# Designing a minibinder against a Microbulbifer YchJ-like domain

The most distinctive residue of this site is the glutamate that ends the target sequence, just beyond a strand bearing two tyrosines. The target is a YchJ-like middle NTF2-like domain-containing protein from an unclassified Microbulbifer, and the binder is a 66-residue miniprotein. Nothing here is measured: all structures and outcomes are computed predictions.

Target sequence: MIMGINFCPCGSGQLFVDCCKDYVIGGAYPLDAETLIRSRHTAELLGCSTYIQDTWCPETYPGKDKVNMNCTQWTDMKIIDVFGGDDDIIVHVQKKYIENNCEHYVDKNLLIIRVGGKLMFYYSLE

Starting binder: RKLRIIRRIVDAAKSGRPNITAEQALRDAAKLGPDYAEEVIKLFKEVFGEEYENLAKEYIEIFKNQ

Structure prediction before any mutation:
């Protein structure tokens, strides 16, 4: 892990050790949707598949074989909007990657639900 | 639970969010709730209009076979 003194890739503006480390490798569980989404984004970039599985709703988890951790190398993530209730939340994120010196932006709407007191990733809307 | 999720998706599309359209919401609802076909058809018809009745039936049939 080379992120000790680097800004967290989740885009919070905090250092990794002060932001996502406690969740991704430290055993803490996020208590709000924004923290869940930021920590999962960081975990995807770092290839931390156990954290991704642990924060995925079992109803929709596709199985370890089908989770592709070799995702786009995102260079930025921004939370655009958070809406919904305490138990079902949609988070609109915009992610950026650079290809051939061009910036590319991707919008995602991520559905989160509360299961047994824990907020879990459920589904990426189309 | 799935009905609540489907209603949340509809509420997002209804709110005029630029990247969640009524048709996108319908595809997600049909995919998530194959056992709630009648509720999905009724809901989209009531919220988004009569043309959504047939469109909802089409998407439900598509995802029913998965």
């Amino acid at each position: 892990m080379i992120m000790g003194i680097n800004f967290c890739p989740c885009g919070s503006g905090q250092l990794f050790v002060d932001c996502c480390k406690d969740y991704v490798i430290g055993g803490a569980y996020p208590l709000d949707a924004e923290t869940l989404i930021r920590s999962r984004h960081t975990a995807e970039l770092l290839g931390c598949s156990t954290y991704i599985q642990d924060t995925w709703c079992p109803e929709t988890y596709p199985g370890k074989d089908k989770v592709n951790m070799n995702c786009t190398q995102w260079t930025d993530m921004k939370i655009i909007d958070v809406f919904g209730g305490d138990d079902d939340i949609i988070v609109h994120v915009q992610k950026k990657y650079i290809e051939n010196n061009c910036e590319h932006y991707v919008d995602k709407n991520l559905l989160i639900i509360r299961v047994g007191g824990k907020l879990m990733f459920y589904y990426s809307l189309e | 639970r799935k009905l609540r999720i489907i209603r949340r998706i509809v509420d997002a599309a209804k709110s005029g969010r630029p990247n969640i359209t009524a048709e996108q919401a319908l595809r997600d609802a049909a995919k998530l709730g194959p056992d709630y076909a009648e509720e999905v058809i009724k809901l989209f018809k009531e919220v988004f209009g009569e043309e959504y009745e047939n469109l909802a039936k089409e998407y439900i049939e598509i995802f029913k076979n998965q």

The binder's helix 1 lies across a hydrophobic sheet containing the target's Phe83, Ile90, Leu111 and Ile113. A loop passes target Asp81 and Asn109, and helix 2 meets target Tyr123, Leu125 and Glu126. Each design mutates the template, meaning the best binder so far.

## Helix 1 on the sheet

Judged against the starting template, R8F confers improved predicted binding. In helix 1, Arg8 forms a salt bridge with target Asp88 and rests on Gly84 and Ile90. Phe8 gives up the bridge but extends the packing to target Phe83, Ile89 and Leu111, and binder Ile9 also reaches Leu111. A ring probably suits this greasy patch better than a charge. R8F joins the template.

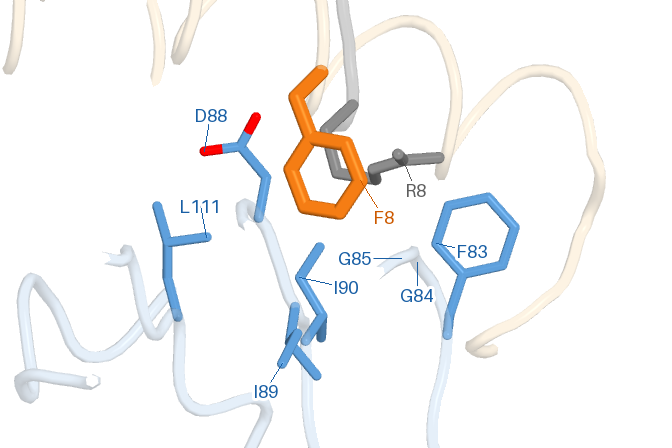
R8F beside target Phe83, Asp88, Ile90 and Leu111, with the old side chain gray, the new one orange and target residues blue. Each close-up shows one of several predicted models, with close polar atoms joined by dashes; the discussion ignores those that don't recur across predictions.

## Helix 2 and the flanks of the sheet

The D28E variant is predicted to bind less avidly than the template. Asp28, in helix 2, touches target Tyr123, Leu125 and Glu126 and hydrogen bonds to the Glu126 backbone, despite their like charges. Glu28 keeps that bond and adds one to Tyr123, but binder Arg27 loses its salt bridge to Glu126. The extra length may unsettle this corner.

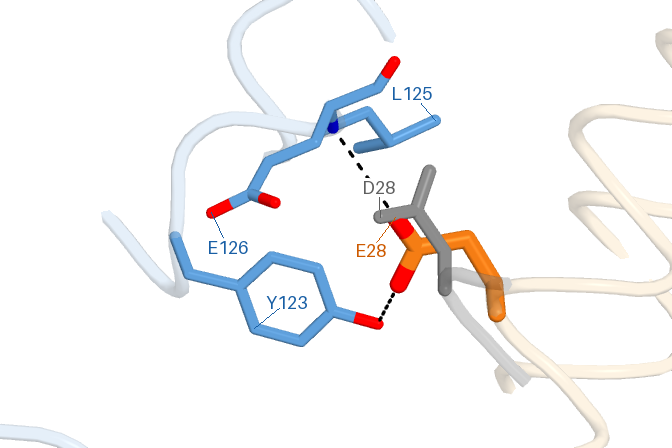
D28E with target Tyr123, Leu125 and Glu126.

It would seem that I5E/R27D leaves predicted affinity far lower, with no reliable binding pose. Ile5 of helix 1 normally sits against target Ile113 and Tyr122, while Arg27 pairs with Glu126. Burying an acid or placing one opposite Glu126 could each be responsible.

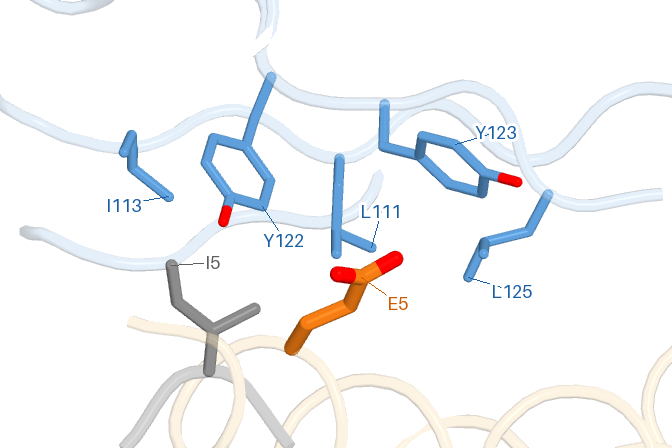
I5E with target Leu111, Ile113 and Tyr122.

With Q24L, modelled binding worsens sharply. Gln24 of helix 2 only grazes target Glu126, whereas Leu24 presses against it. Binder Lys31 gains a hydrogen bond to target Tyr123, but Asp28 slips off the Tyr123 and Glu126 side chains. Leucine may be a poor neighbor for this acid, though the contacts hardly explain so large a drop.

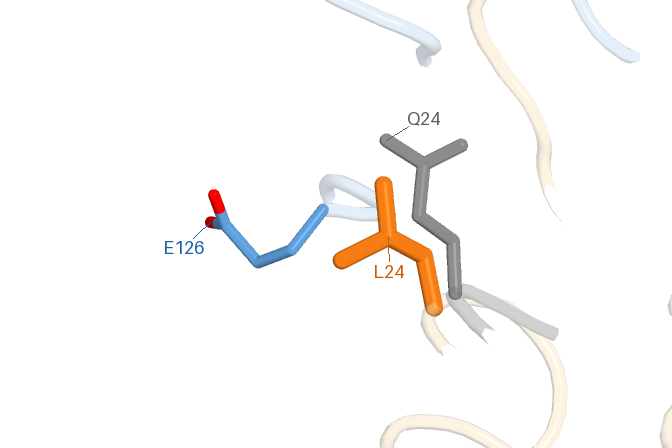
Q24L with target Glu126.

Against the template, D28P confers greatly diminished predicted binding. Pro28 still touches target Tyr123 and Leu125, but the bond to the Glu126 backbone goes, as does binder Arg27's salt bridge. Proline cannot donate hydrogen bonds and may also distort helix 2.

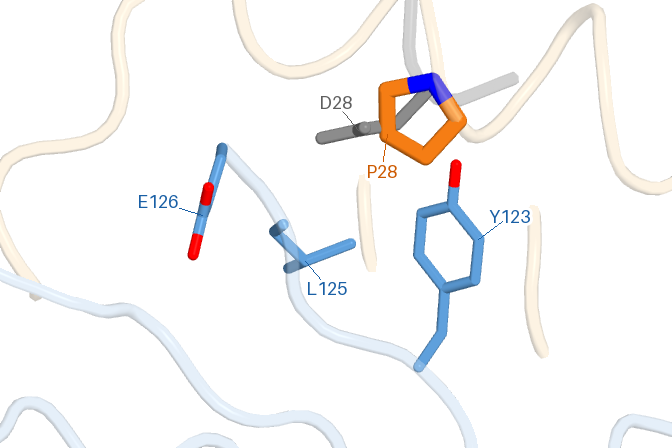
D28P with target Tyr123, Leu125 and Glu126.

The R4Y variant is expected to bind less well than the template. Arg4 of helix 1 forms a salt bridge with target Asp88, which Tyr4 replaces with a hydrogen bond and packing. This acid appears to prefer a charged partner, perhaps especially now that Arg8 is gone.

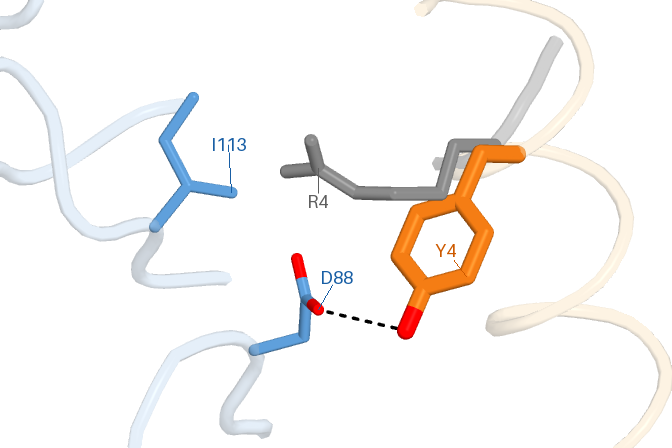
R4Y with target Asp88 and Ile113.

K2L/D28L appears to leave computed affinity lower. Binder position 2 only brushes target Tyr122 with either side chain. Leu28 lies against target Tyr123 and Leu125 but loses the Glu126 backbone bond, and binder Arg27's bridge breaks. That points toward D28L, although this pair cannot separate the effects.

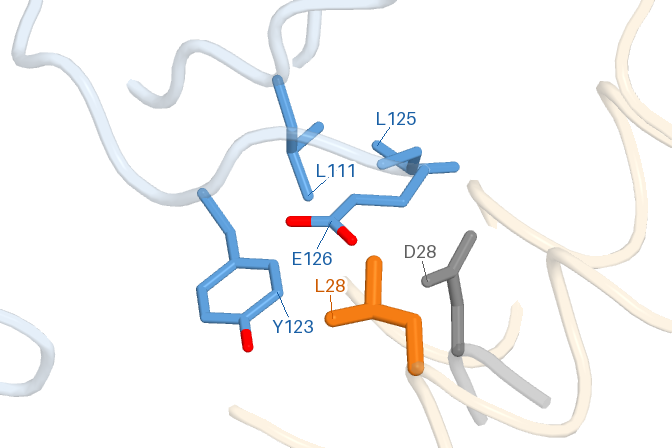
D28L with target Tyr123, Leu125 and Glu126.

For F8M/D11Q, predicted binding worsens considerably. Met8 covers much of the patch that Phe8 does, but misses target Gly84 and Leu111, and binder Ile9 also leaves Leu111. Position 11, further along helix 1, scarcely meets target Phe83 before or after. Losing the broad, rigid ring is a plausible cause, but is not isolated.

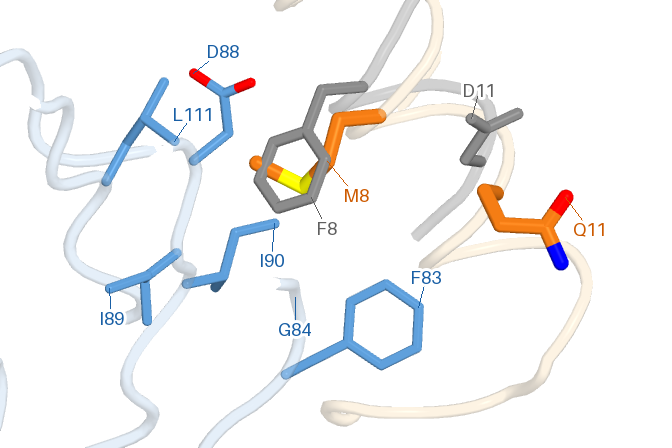
F8M/D11Q with target Phe83, Gly84, Ile90 and Leu111.

Compared with the template, R1Q/F8L gives much weaker predicted binding, and the model finds no convincing pose. The binder's N-terminal Arg1 ordinarily pairs with target Glu59, which glutamine cannot do by charge, and leucine offers the sheet less surface than Phe8. Either loss might matter.

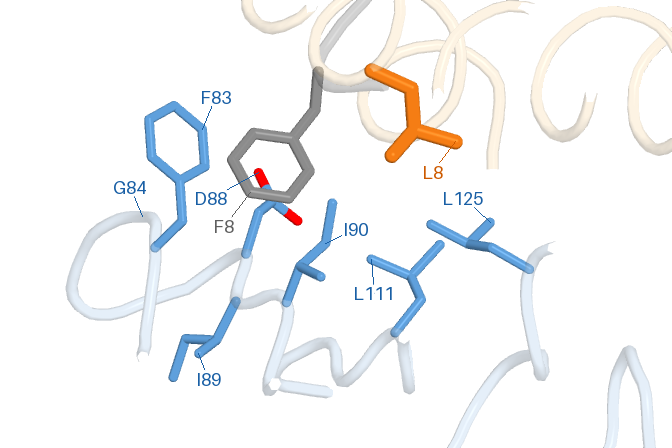
F8L overlaid on the template's pose, with target Phe83, Ile90 and Leu111.

The R1Y/R27V variant is likely, by prediction, to bind less avidly than the template. Tyr1 trades the salt bridge with target Glu59 for a hydrogen bond and packs against Ile113 and Tyr122, while binder Lys2 takes over the bridge. Val27 hardly reaches target Glu126. Arg27's lost charge pairing has no such substitute and may be the costlier change.

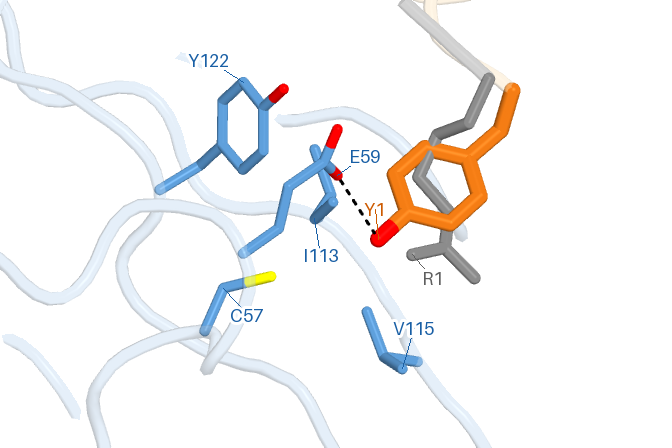
R1Y with target Glu59, Ile113 and Tyr122.

## The loops and the target's C-terminal end

It would seem that A12S/P18G leaves predicted affinity higher. Ala12 of helix 1 rests on target Phe83, and Pro18 in the following loop on Phe83 and Ile90. Ser12 only skims these residues, and binder Phe8 and Ser15 also come off Phe83, but Gly18 makes a backbone hydrogen bond to target Asn109. Replacing proline may free the loop to form that bond, though the credit belongs to the pair. Both mutations enter the template.

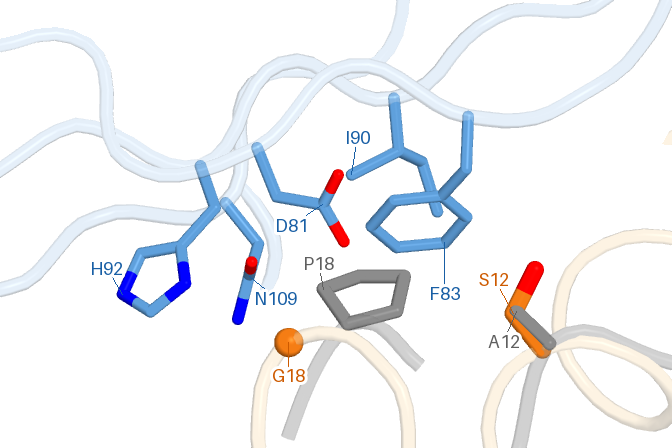
A12S/P18G with target Phe83, Ile90 and Asn109.

When R27S is made, modelled binding worsens. Arg27 both leans on target Glu126 and forms a salt bridge with it; Ser27 keeps no stable contact, and binder Asp28 loses its packing there too. This lone mutation supports a long, positive side chain at 27, which may also offset the repulsion between Asp28 and Glu126.

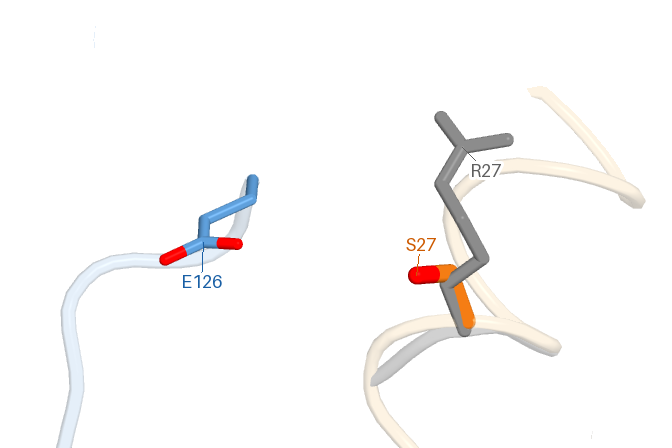
R27S with target Glu126.

Judged against the template, I20Y/G33F confers improved predicted binding. In the loop before helix 2, Ile20 touches target Asn109, whereas Tyr20 lies on Leu125, which binder Ile9 releases. After that helix, Phe33 reaches target Tyr122, where Gly33 had no lasting contact. Binder Gln24 also settles against Glu126, while Asp28 leaves Tyr123. Both rings plausibly cover nonpolar surface, though their shares are unknown. The template takes both.

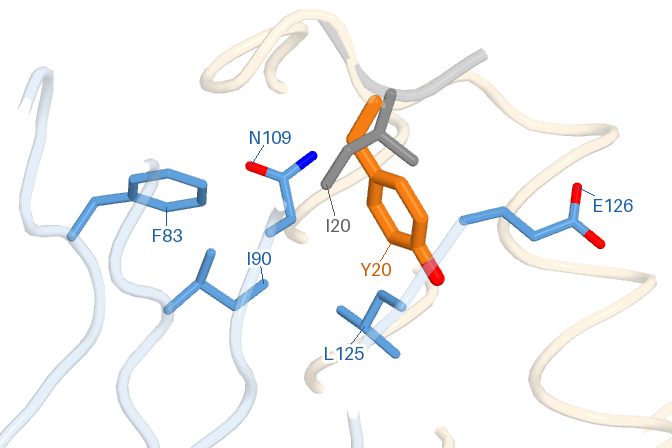
I20Y with target Asn109, Leu125 and Glu126.

## Helix 2 and its neighbors

The D28E/L32V variant is expected to bind far less avidly than the template. Glu28 still touches target Leu125 and Glu126 but lacks the backbone bond, and binder Gln24 and Arg27 lose hold of Glu126. Leu32 of helix 2 spans target Tyr122 and Tyr123, while the shorter Val32 reaches only Tyr123. Both changes may contribute.

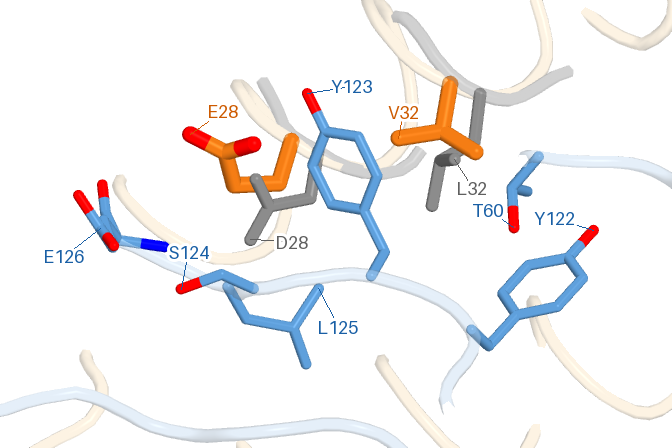
D28E/L32V with target Tyr122, Tyr123, Leu125 and Glu126.

R17D/L32Y seems to leave computed affinity much lower, and no trustworthy pose emerges. In the binder's loop, Arg17 normally pairs with target Asp81 and lies on Phe83, so aspartate would set acid against acid. Tyr32 may also crowd the target tyrosines that Leu32 fits against. Without a pose, both explanations remain guesses.

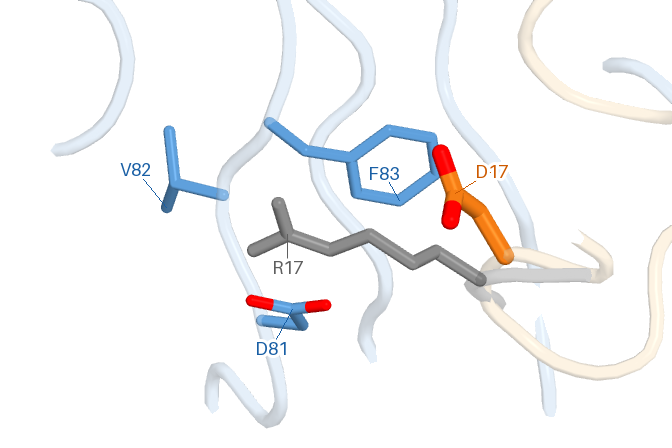
R17D overlaid on the template's pose, with target Asp81, Val82 and Phe83.

With I5H/D28S, predicted binding worsens markedly. Unlike Ile5, His5 misses target Tyr122, though it keeps Ile113 and hydrogen bonds to Asp88. Ser28 preserves the Glu126 backbone bond but gives up packing on target Leu125 and Glu126, and binder Gln24 bonds to that backbone too. The added polar contacts apparently cannot replace the lost packing.

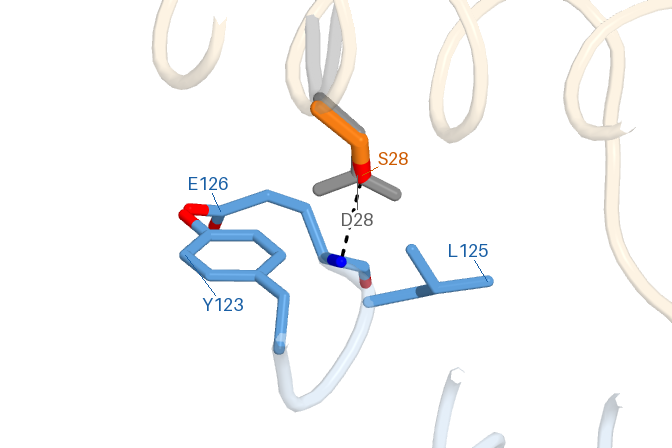
D28S with target Tyr123, Leu125 and Glu126.

Against the template, D28L alone confers greatly diminished predicted binding. Leu28 packs against target Tyr123 and Leu125, and binder Lys31 gains a hydrogen bond to Tyr123. However, the Glu126 backbone bond disappears, along with binder Arg27's bridge and Gln24's contact. Removing the like-charge pairing seems to be worth less than the network around it.

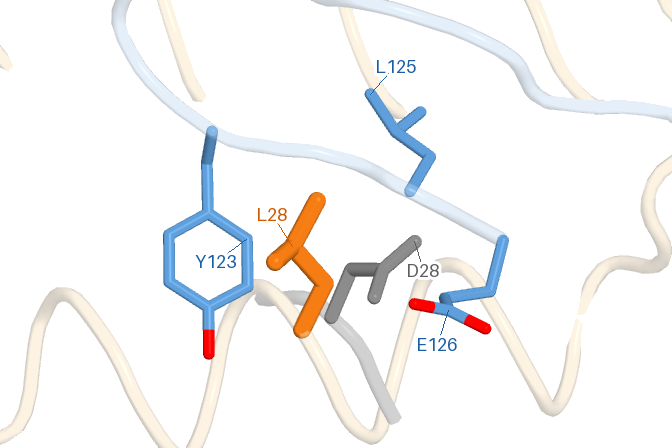
D28L with target Tyr123, Leu125 and Glu126.

## What this target wants from a binder

The best design is R8F/A12S/P18G/I20Y/G33F, with a confidently modelled interface and predicted binding far better than the start.

Final binder: RKLRIIRFIVDSAKSGRGNYTAEQALRDAAKLFPDYAEEVIKLFKEVFGEEYENLAKEYIEIFKNQ

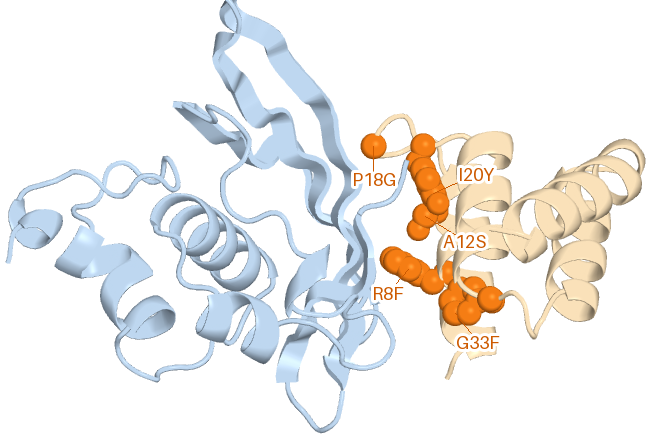
The final complex, with the target pale blue, the binder pale orange and side chains that differ from the start as orange spheres.

The predictions favor a hydrophobic center: binder Phe8 over target Ile90 and Leu111, Ile5 against Ile113 and Tyr122, and Leu32 across Tyr122 and Tyr123. They also favor Tyr20 with Phe33, on target Leu125 and Tyr122, and Ser12 with Gly18, whose backbone bonds to target Asn109. Each of those pairs is supported only as a pair.

Around the rim, they favor arginines facing the target's acids: Arg4 at Asp88, Arg27 at Glu126 and, on less direct evidence, Arg1 at Glu59 and Arg17 at Asp81. Target Glu126 is best served by binder Gln24, Arg27, Asp28 and Lys31 together, with the short aspartate combining packing and a backbone hydrogen bond.

The changes to avoid are leucine at binder position 24, glutamate, proline or leucine at 28, and loss of the charge at 4 or 27. Polar residues at 5, nonaromatic residues at 8, resized side chains at 32 and acids facing target acids also look unfavorable, though those designs all carry a second mutation.